Mutations in a helical minibinder against a PilZ domain protein

The target, a PilZ domain-containing protein from Alphaproteobacteria: MIWNYVREQKPRATNRRRYRRHTVAQMRAEIDQTKARIQDISEASVRVIGAPSWLVPGQGIAMRLIFPTPKKEIRIPIYGQVLRRSEIGLIVIYSRPLDHWSISFKTLIDAGHNLVSA

The starting binder, 69 residues long: SREEEIAEAEGYIKEFEEKAKDNKEIKQMIKIAKKFLESAKNAKDEEEFEQYMNILPNIFDEIEEELDQ

The predicted pose of the binder on its target:
């Protein structure tokens, strides 16, 4: 019954399983042929500025992520769900669009950062 | 362990359920977090488990931001 008289404290490090958010200049999303700006993005989430006003939390959404790279614009179709509409944008949680997305995502983000001063 | 990580996530969800009161936006975010946690519990391998678990703190951050309003 009495297993431990000292209250056990869980390590805080488990919340460090978190997808990192990245800011890439000129990154955009396309929703119903409307182009909107991406404020930040992770492997499973994206914050969109200027998304259509009719989008509400819980709603499924198809869109294209538009990654700027030095050679060409790379467009990745995604499907996600609106998590939240905040004062600084619409937050969408999205499904992995490709096998090995972690690798592809990091490559695309790194390519976008190489556009500094372009 | 996976079981410890799942239990911690369930603890956050319980705390948020108590704090949500009548806030529909927070309740919706909790519903989404629960779906991802259930997917993690049913994951076929470590990669799939990590995929679902890694997004949960990002969802919890958004819940915390809404609670702070």
């Amino acid at each position: 019954m009495i297993w431990n008289y000292v209250r056990e404290q869980k390590p805080r490090a488990t919340n460090r399983r978190r997808y990192r958010r990245h800011t890439v200049a000129q990154m955009r999303a396309e929703i119903d042929q409307t182009k909107a700006r991406i404020q930040d993005i992770s492997e499973a989430s994206v914050r969109v500025i200027g998304a259509p006003s009719w989008l509400v939390p819980g709603q499924g959404i198809a869109m294209r992520l538009i990654f700027p790279t030095p050679k060409k614009e790379i467009r990745i179709p995604i499907y996600g769900q609106v998590l939240r509409r905040s004062e600084i944008g619409l937050i969408v949680i999205y499904s992995r669009p490709l096998d090995h997305w972690s690798i592809s995502f990091k490559t695309l983000i790194d390519a976008g950062h190489n556009l500094v001063s372009a | 362990s996976r079981e410890e990580e799942i239990a911690e996530a369930e603890g956050y969800i319980k705390e948020f359920e108590e704090k949500a009161k009548d806030n529909k936006e927070i309740k919706q975010m909790i519903k989404i977090a629960k779906k991802f946690l259930e997917s993690a519990k049913n994951a076929k391998d470590e990669e799939e488990f990590e995929q679902y678990m890694n997004i949960l703190p990002n969802i919890f951050d958004e819940i915390e931001e809404e609670l702070d309003q």

The site has two parts. One is a sheet surface where target Leu83, Ile91 and Ile93 form a hydrophobic patch beside Arg47 and Arg84. The other is an arginine-rich stretch from target Pro11 to Arg21, which includes Tyr19. The binder lays its second and third helices against the sheet, and its first and third helices meet the arginine-rich stretch. All structures here, and all verdicts on whether a mutation improves, weakens or maintains binding, come from computation rather than measurement. Each variant is compared with the parent sequence, meaning the best design up to that point.

The first variant changes Glu50 to Asp, Asn58 to Asp and Gln69 to Tyr. In the parent, Glu50 forms a salt bridge with target Arg17, Asn58 hydrogen-bonds to the backbone of target Tyr19, and the terminal Gln69 grazes target Arg84. The variant ranks worse. Asp50 keeps its bridge, Tyr69 finds no partner, and Asp58 pairs with target Arg18 and Arg21 while bonding to Ser45. However, binder residues 54, 55 and 58 give up interactions with target Tyr19, which may outweigh the new charge pairs.

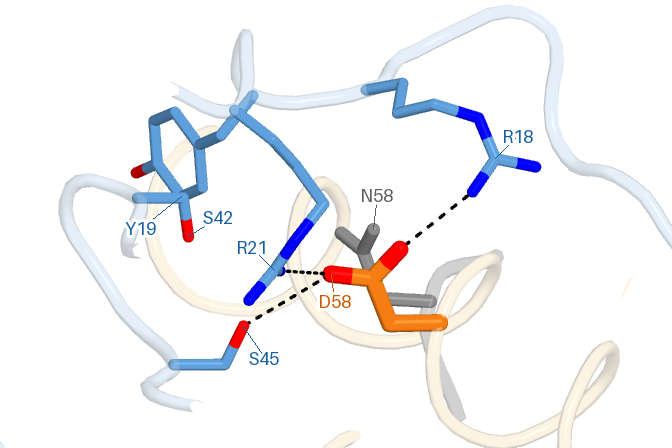
Binder Asn58 to Asp, with the old side chain in gray, the new one in orange, and target residues including Arg18, Tyr19, Arg21 and Ser45 in blue. Here and below, any dashes link polar atoms that lie close in one sampled model; the text goes by what most predictions agree on, which may be fewer bonds.

Another variant combines Glu50 to Gln, Ile55 to Asp and Pro57 to Tyr, all in the third helix. Glu50 pairs with target Arg17, Ile55 nestles against target Tyr19, Ala44 and Ile93, and binder Pro57 rests on target Arg17 and Arg18. Predicted affinity decreases sharply. The binder repositions, with Gln50 bonding to target Arg16 and Tyr57 lying against target Arg12 and Arg16. Asp55 hardly reaches the sheet, and putting a charge at this hydrophobic spot is a likely contributor.

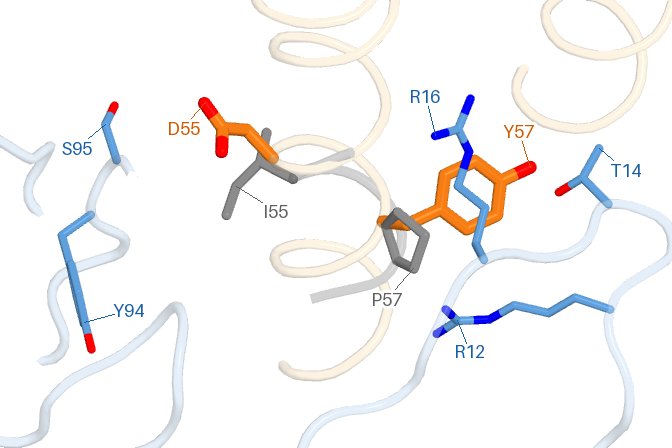
Pro57 to Tyr and Ile55 to Asp near target Arg12, Arg16 and Tyr94, with the old binder overlaid on the new pose.

Next come Glu47 to Val, Pro57 to Ala and Glu66 to Asp. Glu47 only brushes target Arg96, binder Pro57 contacts target Arg17 and Arg18, and Glu66 bridges to target Arg84. This set is expected to hurt considerably. Val47 remains peripheral and Asp66 keeps the bridge, but Ala57 retains only target Arg18. The binder moves, its Glu5 trading target Arg17 for Arg16. The smaller surface at position 57 may support the original placement less well.

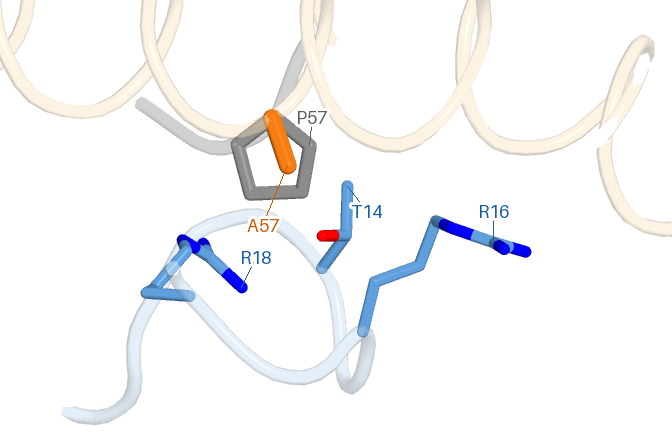
Pro57 to Ala beside target Thr14, Arg16 and Arg18, with the old binder superimposed on the new pose.

Glu50 to Leu, Met53 to Glu and Gln69 to Ser replace a salt-bridge partner of target Arg17 and residues that just reach target Arg17 and Arg84, respectively. The result ranks far worse. Leu50 only skims target Tyr19, and Glu53 and Ser69 make no lasting contact. Binder Glu46 also loses target Arg17, and binder Asn54 loses its backbone bond to target Tyr19, suggesting a looser hold on this whole stretch.

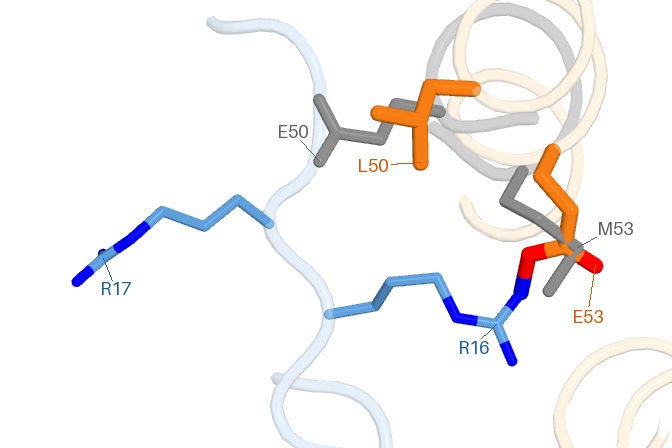
Glu50 to Leu and Met53 to Glu, shown with target Arg16 and Arg17.

The following variant carries Glu4 to Arg, Met29 to Ala and Glu62 to Asp. Glu4 is outside the interface, while Met29, in the second helix, covers target Leu83 and Arg84. Glu62 lies across target Leu83, Arg84 and Ile91 and bridges to Arg47 and Arg84. The mutations are expected to reduce affinity greatly. In an altered pose, Arg4 has no partner, Ala29 scarcely meets target Leu83, and Asp62 holds only target Arg84. Shortening both side chains probably uncovers part of the hydrophobic patch.

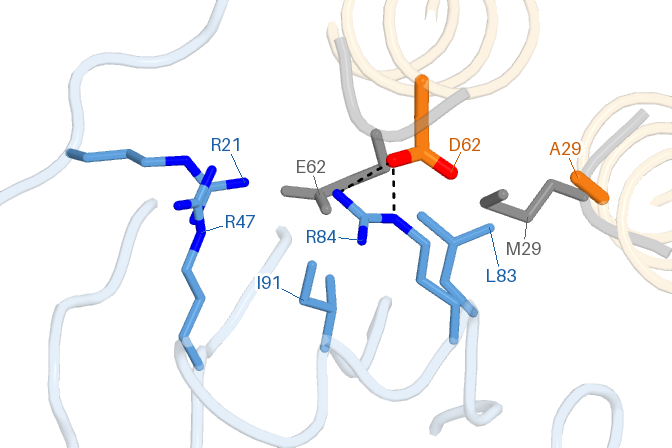
Glu62 to Asp and Met29 to Ala facing target Arg47, Leu83, Arg84 and Ile91.

Glu8 to Arg, Gln51 to Arg and Glu66 to Ile make the binder less acidic. Glu8 grazes target Thr14, Gln51 hydrogen-bonds with target Tyr19 and Arg96, and Glu66 pairs with target Arg84. Predicted affinity decreases. Arg8 makes no stable contact, while Arg51 bonds to the backbone of target Glu43 and Tyr94 and leans on Ala44 and Arg96. Ile66 touches target Arg84, which now pairs with binder Glu25. Extra positive charge facing so many arginines may offset these gains.

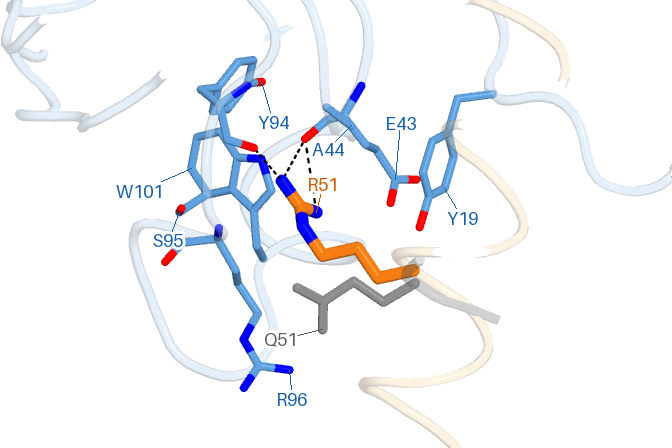
Gln51 to Arg among target Tyr19, Glu43, Ala44, Tyr94 and Arg96.

Gln51 to Phe is then paired with Met53 to Leu. Gln51 bonds with target Tyr19 and Arg96, and Met53 sits at the edge of target Arg17. The pair ranks far worse. Phe51 settles against target Ala44, Ser95 and Arg96, and Leu53 against target Arg16. The binder is displaced, however, losing the bridge from its Glu46 to target Arg17 and the backbone bond from its Asn54 to target Tyr19. Either mutation could be responsible.

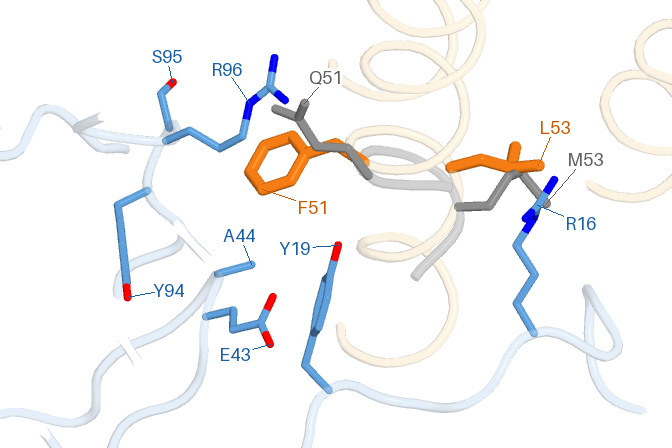
Gln51 to Phe and Met53 to Leu with target Arg16, Tyr19, Ala44, Ser95 and Arg96.

Glu50 to Asp and Glu62 to Ala alter the glutamates that engage, respectively, target Arg17 and the target cluster of Arg47, Leu83, Arg84 and Ile91. A large decrease in predicted affinity follows. Neither replacement forms a salt bridge: Asp50 merely brushes target Tyr19, and Ala62 target Leu83 and Arg84. As with aspartate earlier, position 62 may lack the reach to combine nonpolar contact with charge pairing, though contacts with target Arg17 are lost too.

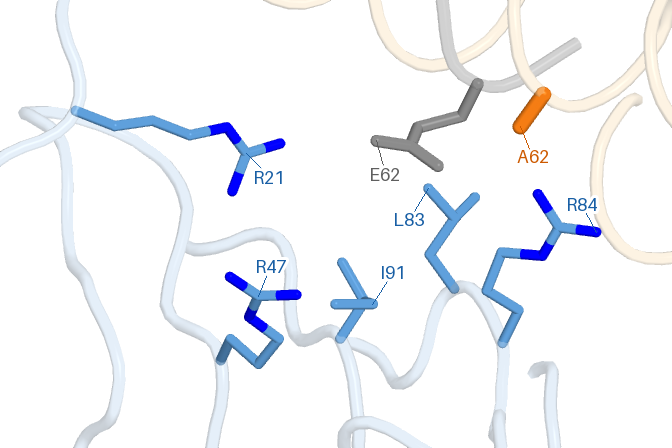
Glu62 to Ala opposite target Arg47, Leu83, Arg84 and Ile91.

The next variant has Ile55 to Val and Pro57 to Trp. Ile55 contacts target Tyr19, Ala44 and Ile93, and binder Pro57 contacts target Arg17 and Arg18. Together the mutations are expected to hurt. Trp57 spreads over target Arg16 and Arg18, and binder Glu8 gains a bridge to target Arg16. Val55 no longer reaches target Ala44, and contacts with target Arg17 are lost. The contacts do not settle which change is costly.

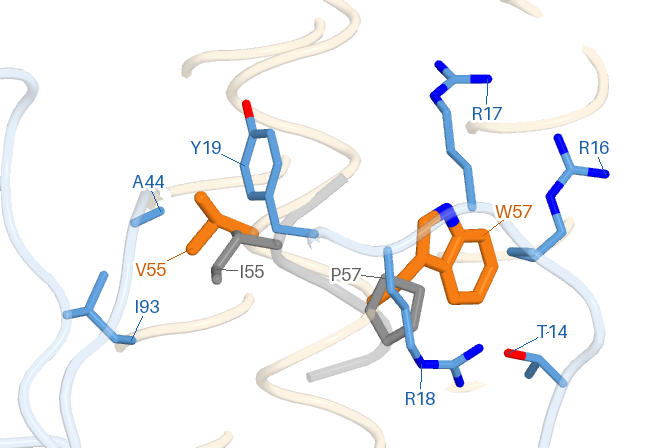
Pro57 to Trp and Ile55 to Val with target Arg16, Arg18, Tyr19, Ala44 and Ile93.

Ile55 to Val also appears with Glu5 to Phe and Glu8 to Asp, both in the first helix. Glu5 bridges to target Arg17, Glu8 grazes target Thr14, and Ile55 sits among target Tyr19, Ala44 and Ile93. This variant ranks far worse. The binder changes position, Phe5 and Asp8 have no stable partners, and Val55 keeps only target Ile93. Binder Gln51 also loses its hydrogen bonds. Removing the charge at position 5 plausibly releases the first helix from the target.

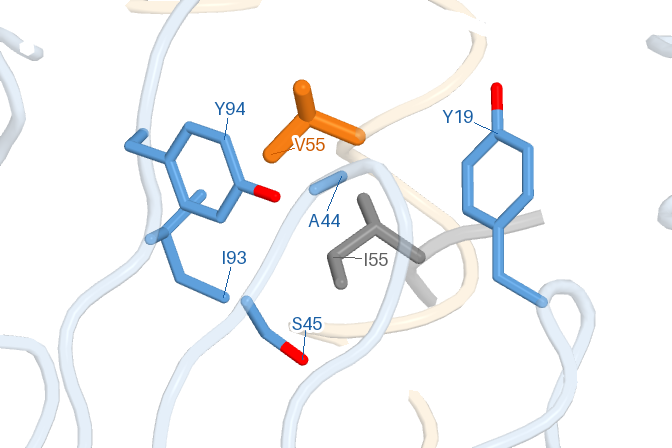
Ile55 to Val beside target Tyr19, Ala44 and Ile93.

Gln28 to Thr is combined with Pro57 to Trp. Gln28, in the second helix, rests on the target's own Pro57 and Gly58, while binder Pro57 lies against target Arg17 and Arg18. Predicted affinity increases, and this becomes the parent sequence. Thr28 keeps target Pro57, and Trp57 covers target Thr14, Arg16 and Arg18. Binder Glu8 pairs with target Arg16 and binder Lys35 bonds to target Gln81, although some contacts with target Arg17 and Tyr19 go. A broad indole ring likely suits the flat faces of arginines. Since Trp57 ranks worse alongside Val55, however, its companion mutation appears to matter.

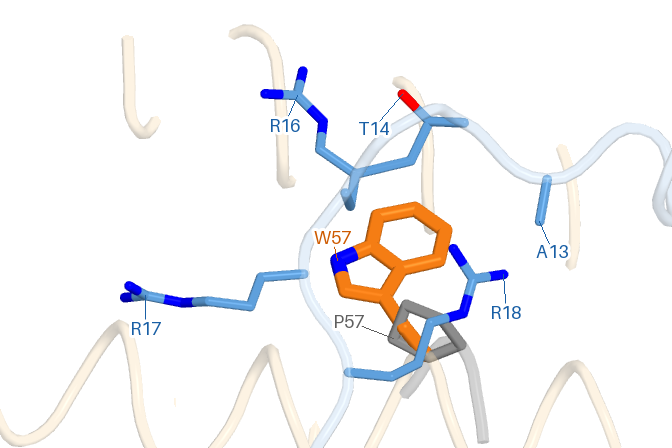
Pro57 to Trp near target Thr14, Arg16, Arg17 and Arg18, with the old binder overlaid on the new pose.

On this parent, Glu5 to Gln and Gln69 to Trp replace a residue now lying against target Arg16 and one that just reaches target Arg84. They are expected to reduce affinity substantially. Gln5 only skims target Asn15, and Trp69 finds no partner. The binder moves, and its Ile55 loses target Tyr19. The result again suggests that negative charge at position 5 helps orient the first helix.

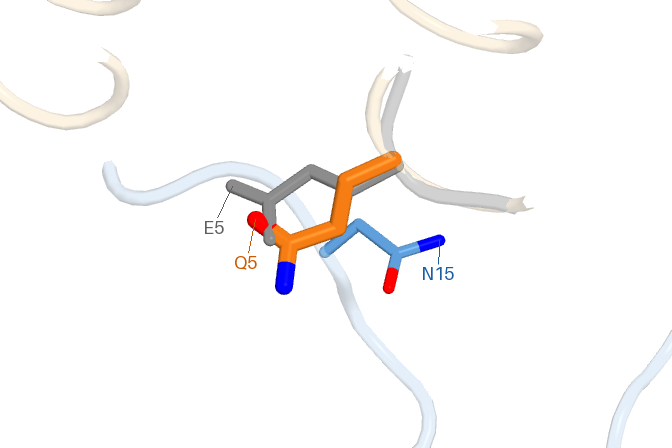
Glu5 to Gln near target Asn15, with the old binder superimposed on the new pose.

Glu5 to Asp, Ser39 to Lys and Asp61 to Glu follow. Glu5 touches target Arg16, Ser39 is off the interface, and Asp61 bridges to target Arg18. The variant ranks worse. Asp5 pairs with target Arg16, Glu61 keeps target Arg18, and Lys39 stays free. Binder Ile55 loses target Tyr19, but the contacts otherwise offer little explanation.

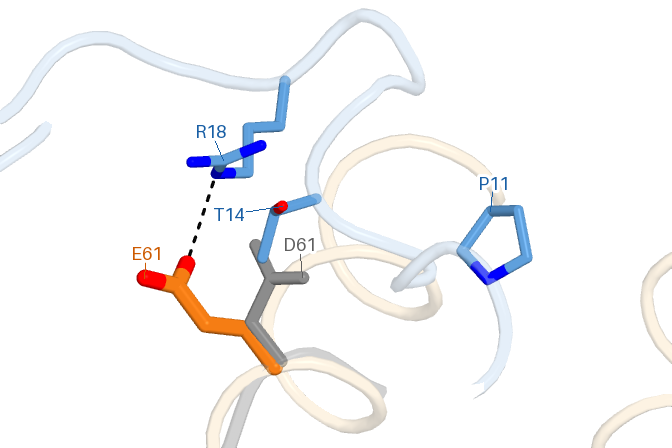
Asp61 to Glu with target Pro11, Thr14 and Arg18.

Asn58 to Arg, Ile59 to Val and Asp68 to Asn all fall in the third helix. Asn58 now leans on target Arg18, Ile59 on target Leu83 and Ile93, and Asp68 has no partner. The set is expected to enhance affinity, and all three mutations enter the parent sequence. Arg58 lies along target Arg21 and hydrogen-bonds to Ser45, Val59 keeps target Leu83, and Asn68 remains free. Arg58 is close to the like charges of target Arg21 and Arg47, so its packing and hydrogen bond may compensate for repulsion, but its contribution is not isolated.

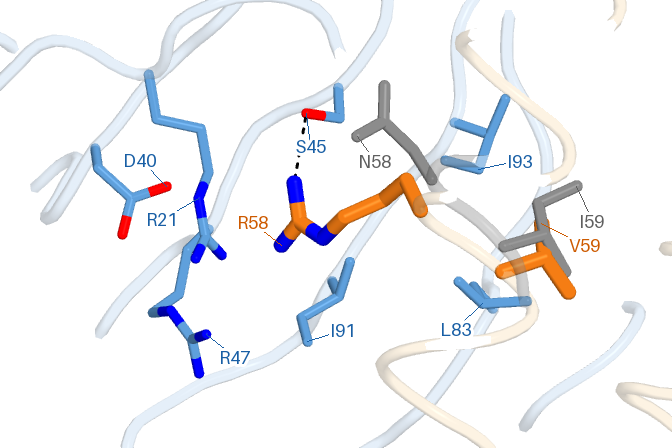
Asn58 to Arg and Ile59 to Val among target Arg21, Ser45, Arg47, Leu83 and Ile93.

The next variant makes Glu48 to Asp, Gln51 to Phe and Asp61 to Glu. Glu48 has no stable contact, Gln51 by now only brushes target Tyr19, and Asp61 pairs with target Arg18. It ranks better and becomes the parent sequence. Asp48 bridges to target Arg96, Phe51 fits among target Tyr19, Ala44, Ser95 and Arg96, and Glu61 touches target Thr14 and pairs with Arg21. Binder Asn54 gains bonds to the backbone of target Arg18 and Tyr19, while binder Glu62 loses its bridge to target Arg47. The ring probably fills space that glutamine leaves unused. Phe51 and Glu61 each occur in a lower-ranked variant, so any benefit seems to depend on context.

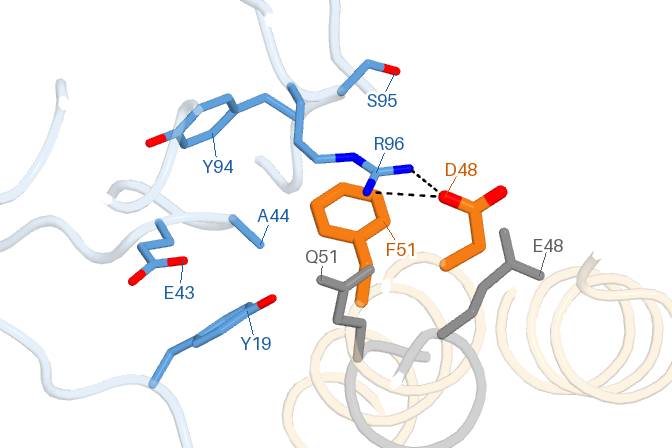
Gln51 to Phe and Glu48 to Asp with target Tyr19, Ala44, Ser95 and Arg96.

Thr28 to Glu, Ile55 to Met and Asn68 to Gly are made together. Thr28 rests on target Pro57, Ile55 on target Ala44 and Ile93, and Asn68 is free. Predicted affinity decreases steeply. Glu28 hardly meets target Gly58, Met55 contacts target Ile93 and Tyr94 but not Ala44, and Gly68 has no partner. Binder Asn54 loses its bond to target Tyr19. Methionine may fit less snugly than branched isoleucine, and glycine may fray the helix end.

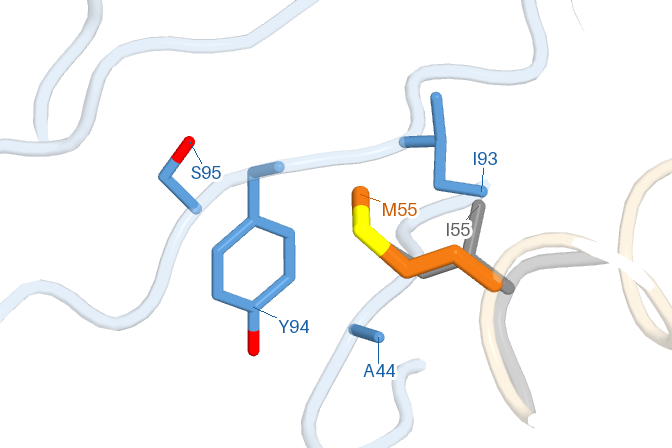
Ile55 to Met beside target Ala44, Ile93, Tyr94 and Ser95.

Ser39 to Lys and Ala40 to Val, both outside the interface, accompany Ile55 to Val, where isoleucine contacts target Ala44 and Ile93. Predicted affinity is essentially unchanged, and the parent sequence is retained. Lys39 and Val40 stay clear of the target, Val55 keeps target Ile93, and binder Lys35 regains target Gln81. Valine seems tolerable here, unlike in the earlier combinations, perhaps because binder Phe51 now also covers target Ala44.

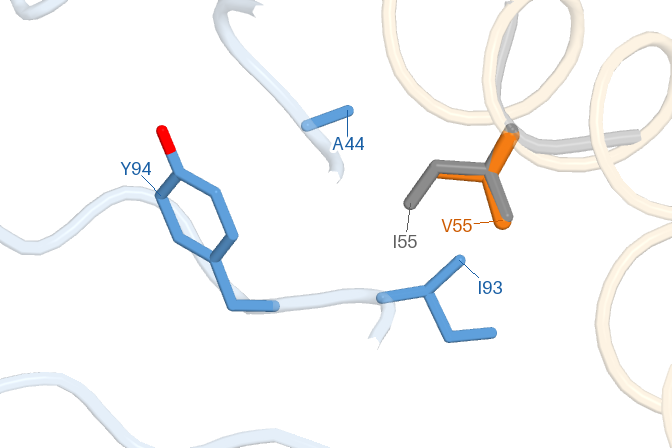
Ile55 to Val with target Ala44, Ile93 and Tyr94.

Another variant introduces Arg58 to Glu, Glu61 to Lys and Glu66 to His. Arg58 contacts target Arg21, Ser45 and Ile91, Glu61 touches target Thr14 and bridges to Arg21, and Glu66 bridges to target Arg84. It ranks far worse. Glu58 pairs with target Arg21 and still bonds to Ser45, but leaves Ile91. Lys61 lies on target Thr14 and Arg18, close to the positive Arg47, and His66 holds target Arg84 through packing and a hydrogen bond. Losing the acids at 61 and 66 probably costs more than an acid at 58 returns.

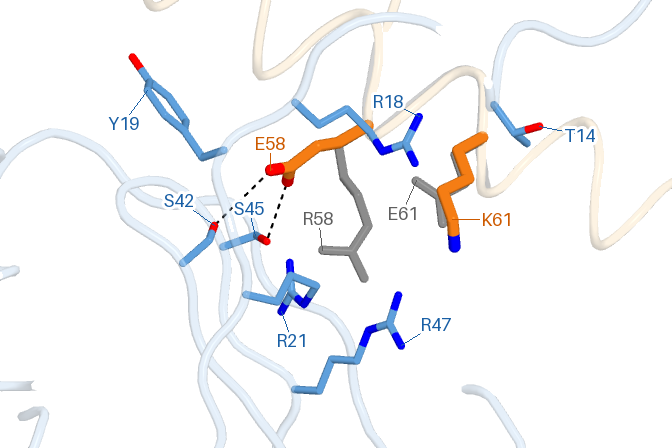
Arg58 to Glu and Glu61 to Lys among target Thr14, Arg18, Arg21, Ser45 and Arg47.

The best design overall carries Gln28 to Thr, Glu48 to Asp, Gln51 to Phe, Pro57 to Trp, Asn58 to Arg, Ile59 to Val, Asp61 to Glu and Asp68 to Asn. It ranks far better than the start, and its interface is predicted with confidence.

Its sequence is: SREEEIAEAEGYIKEFEEKAKDNKEIKTMIKIAKKFLESAKNAKDEEDFEFYMNILWRVFEEIEEELNQ

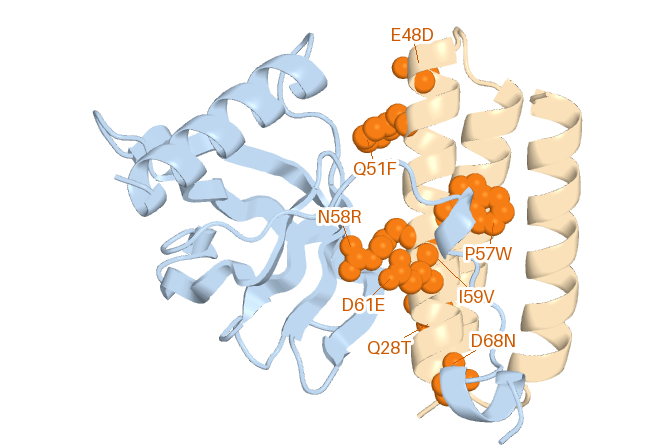
The whole final complex, with the target in pale blue, the binder in pale orange, and side chains that differ from the start as orange spheres.

The predictions favor a binder with a nonpolar center and an acidic rim, although every variant changes several residues, so preferences at single positions are inferred. Binder Met29, Ile32, Phe36, Ile55 and Val59 cover the sheet around target Leu83 and Ile93, with a branched hydrophobic residue preferred at 55. In suitable combinations, aromatic rings are favored at binder position 51, between target Tyr19 and Arg96, and at 57, against target Ala13 and Arg16. Binder Asn54 supplies hydrogen bonds to the backbone of target Arg18 and Tyr19. Acids at binder positions 5, 8, 48, 61, 62 and 66 pair with the surrounding target arginines, and Glu62 also uses its length to cover the hydrophobic patch.

The predictions disfavor combinations that shorten binder Met29 or Glu62, remove the charge at 5, 50 or 66, or put aspartate or methionine at 55. Large rings at the binder's C-terminus find nothing to hold. Charge matching alone is a poor guide: both variants with an acid at binder position 58 rank worse despite new salt bridges, while the best design has an arginine there, lying against target Arg21, Ser45 and Ile91.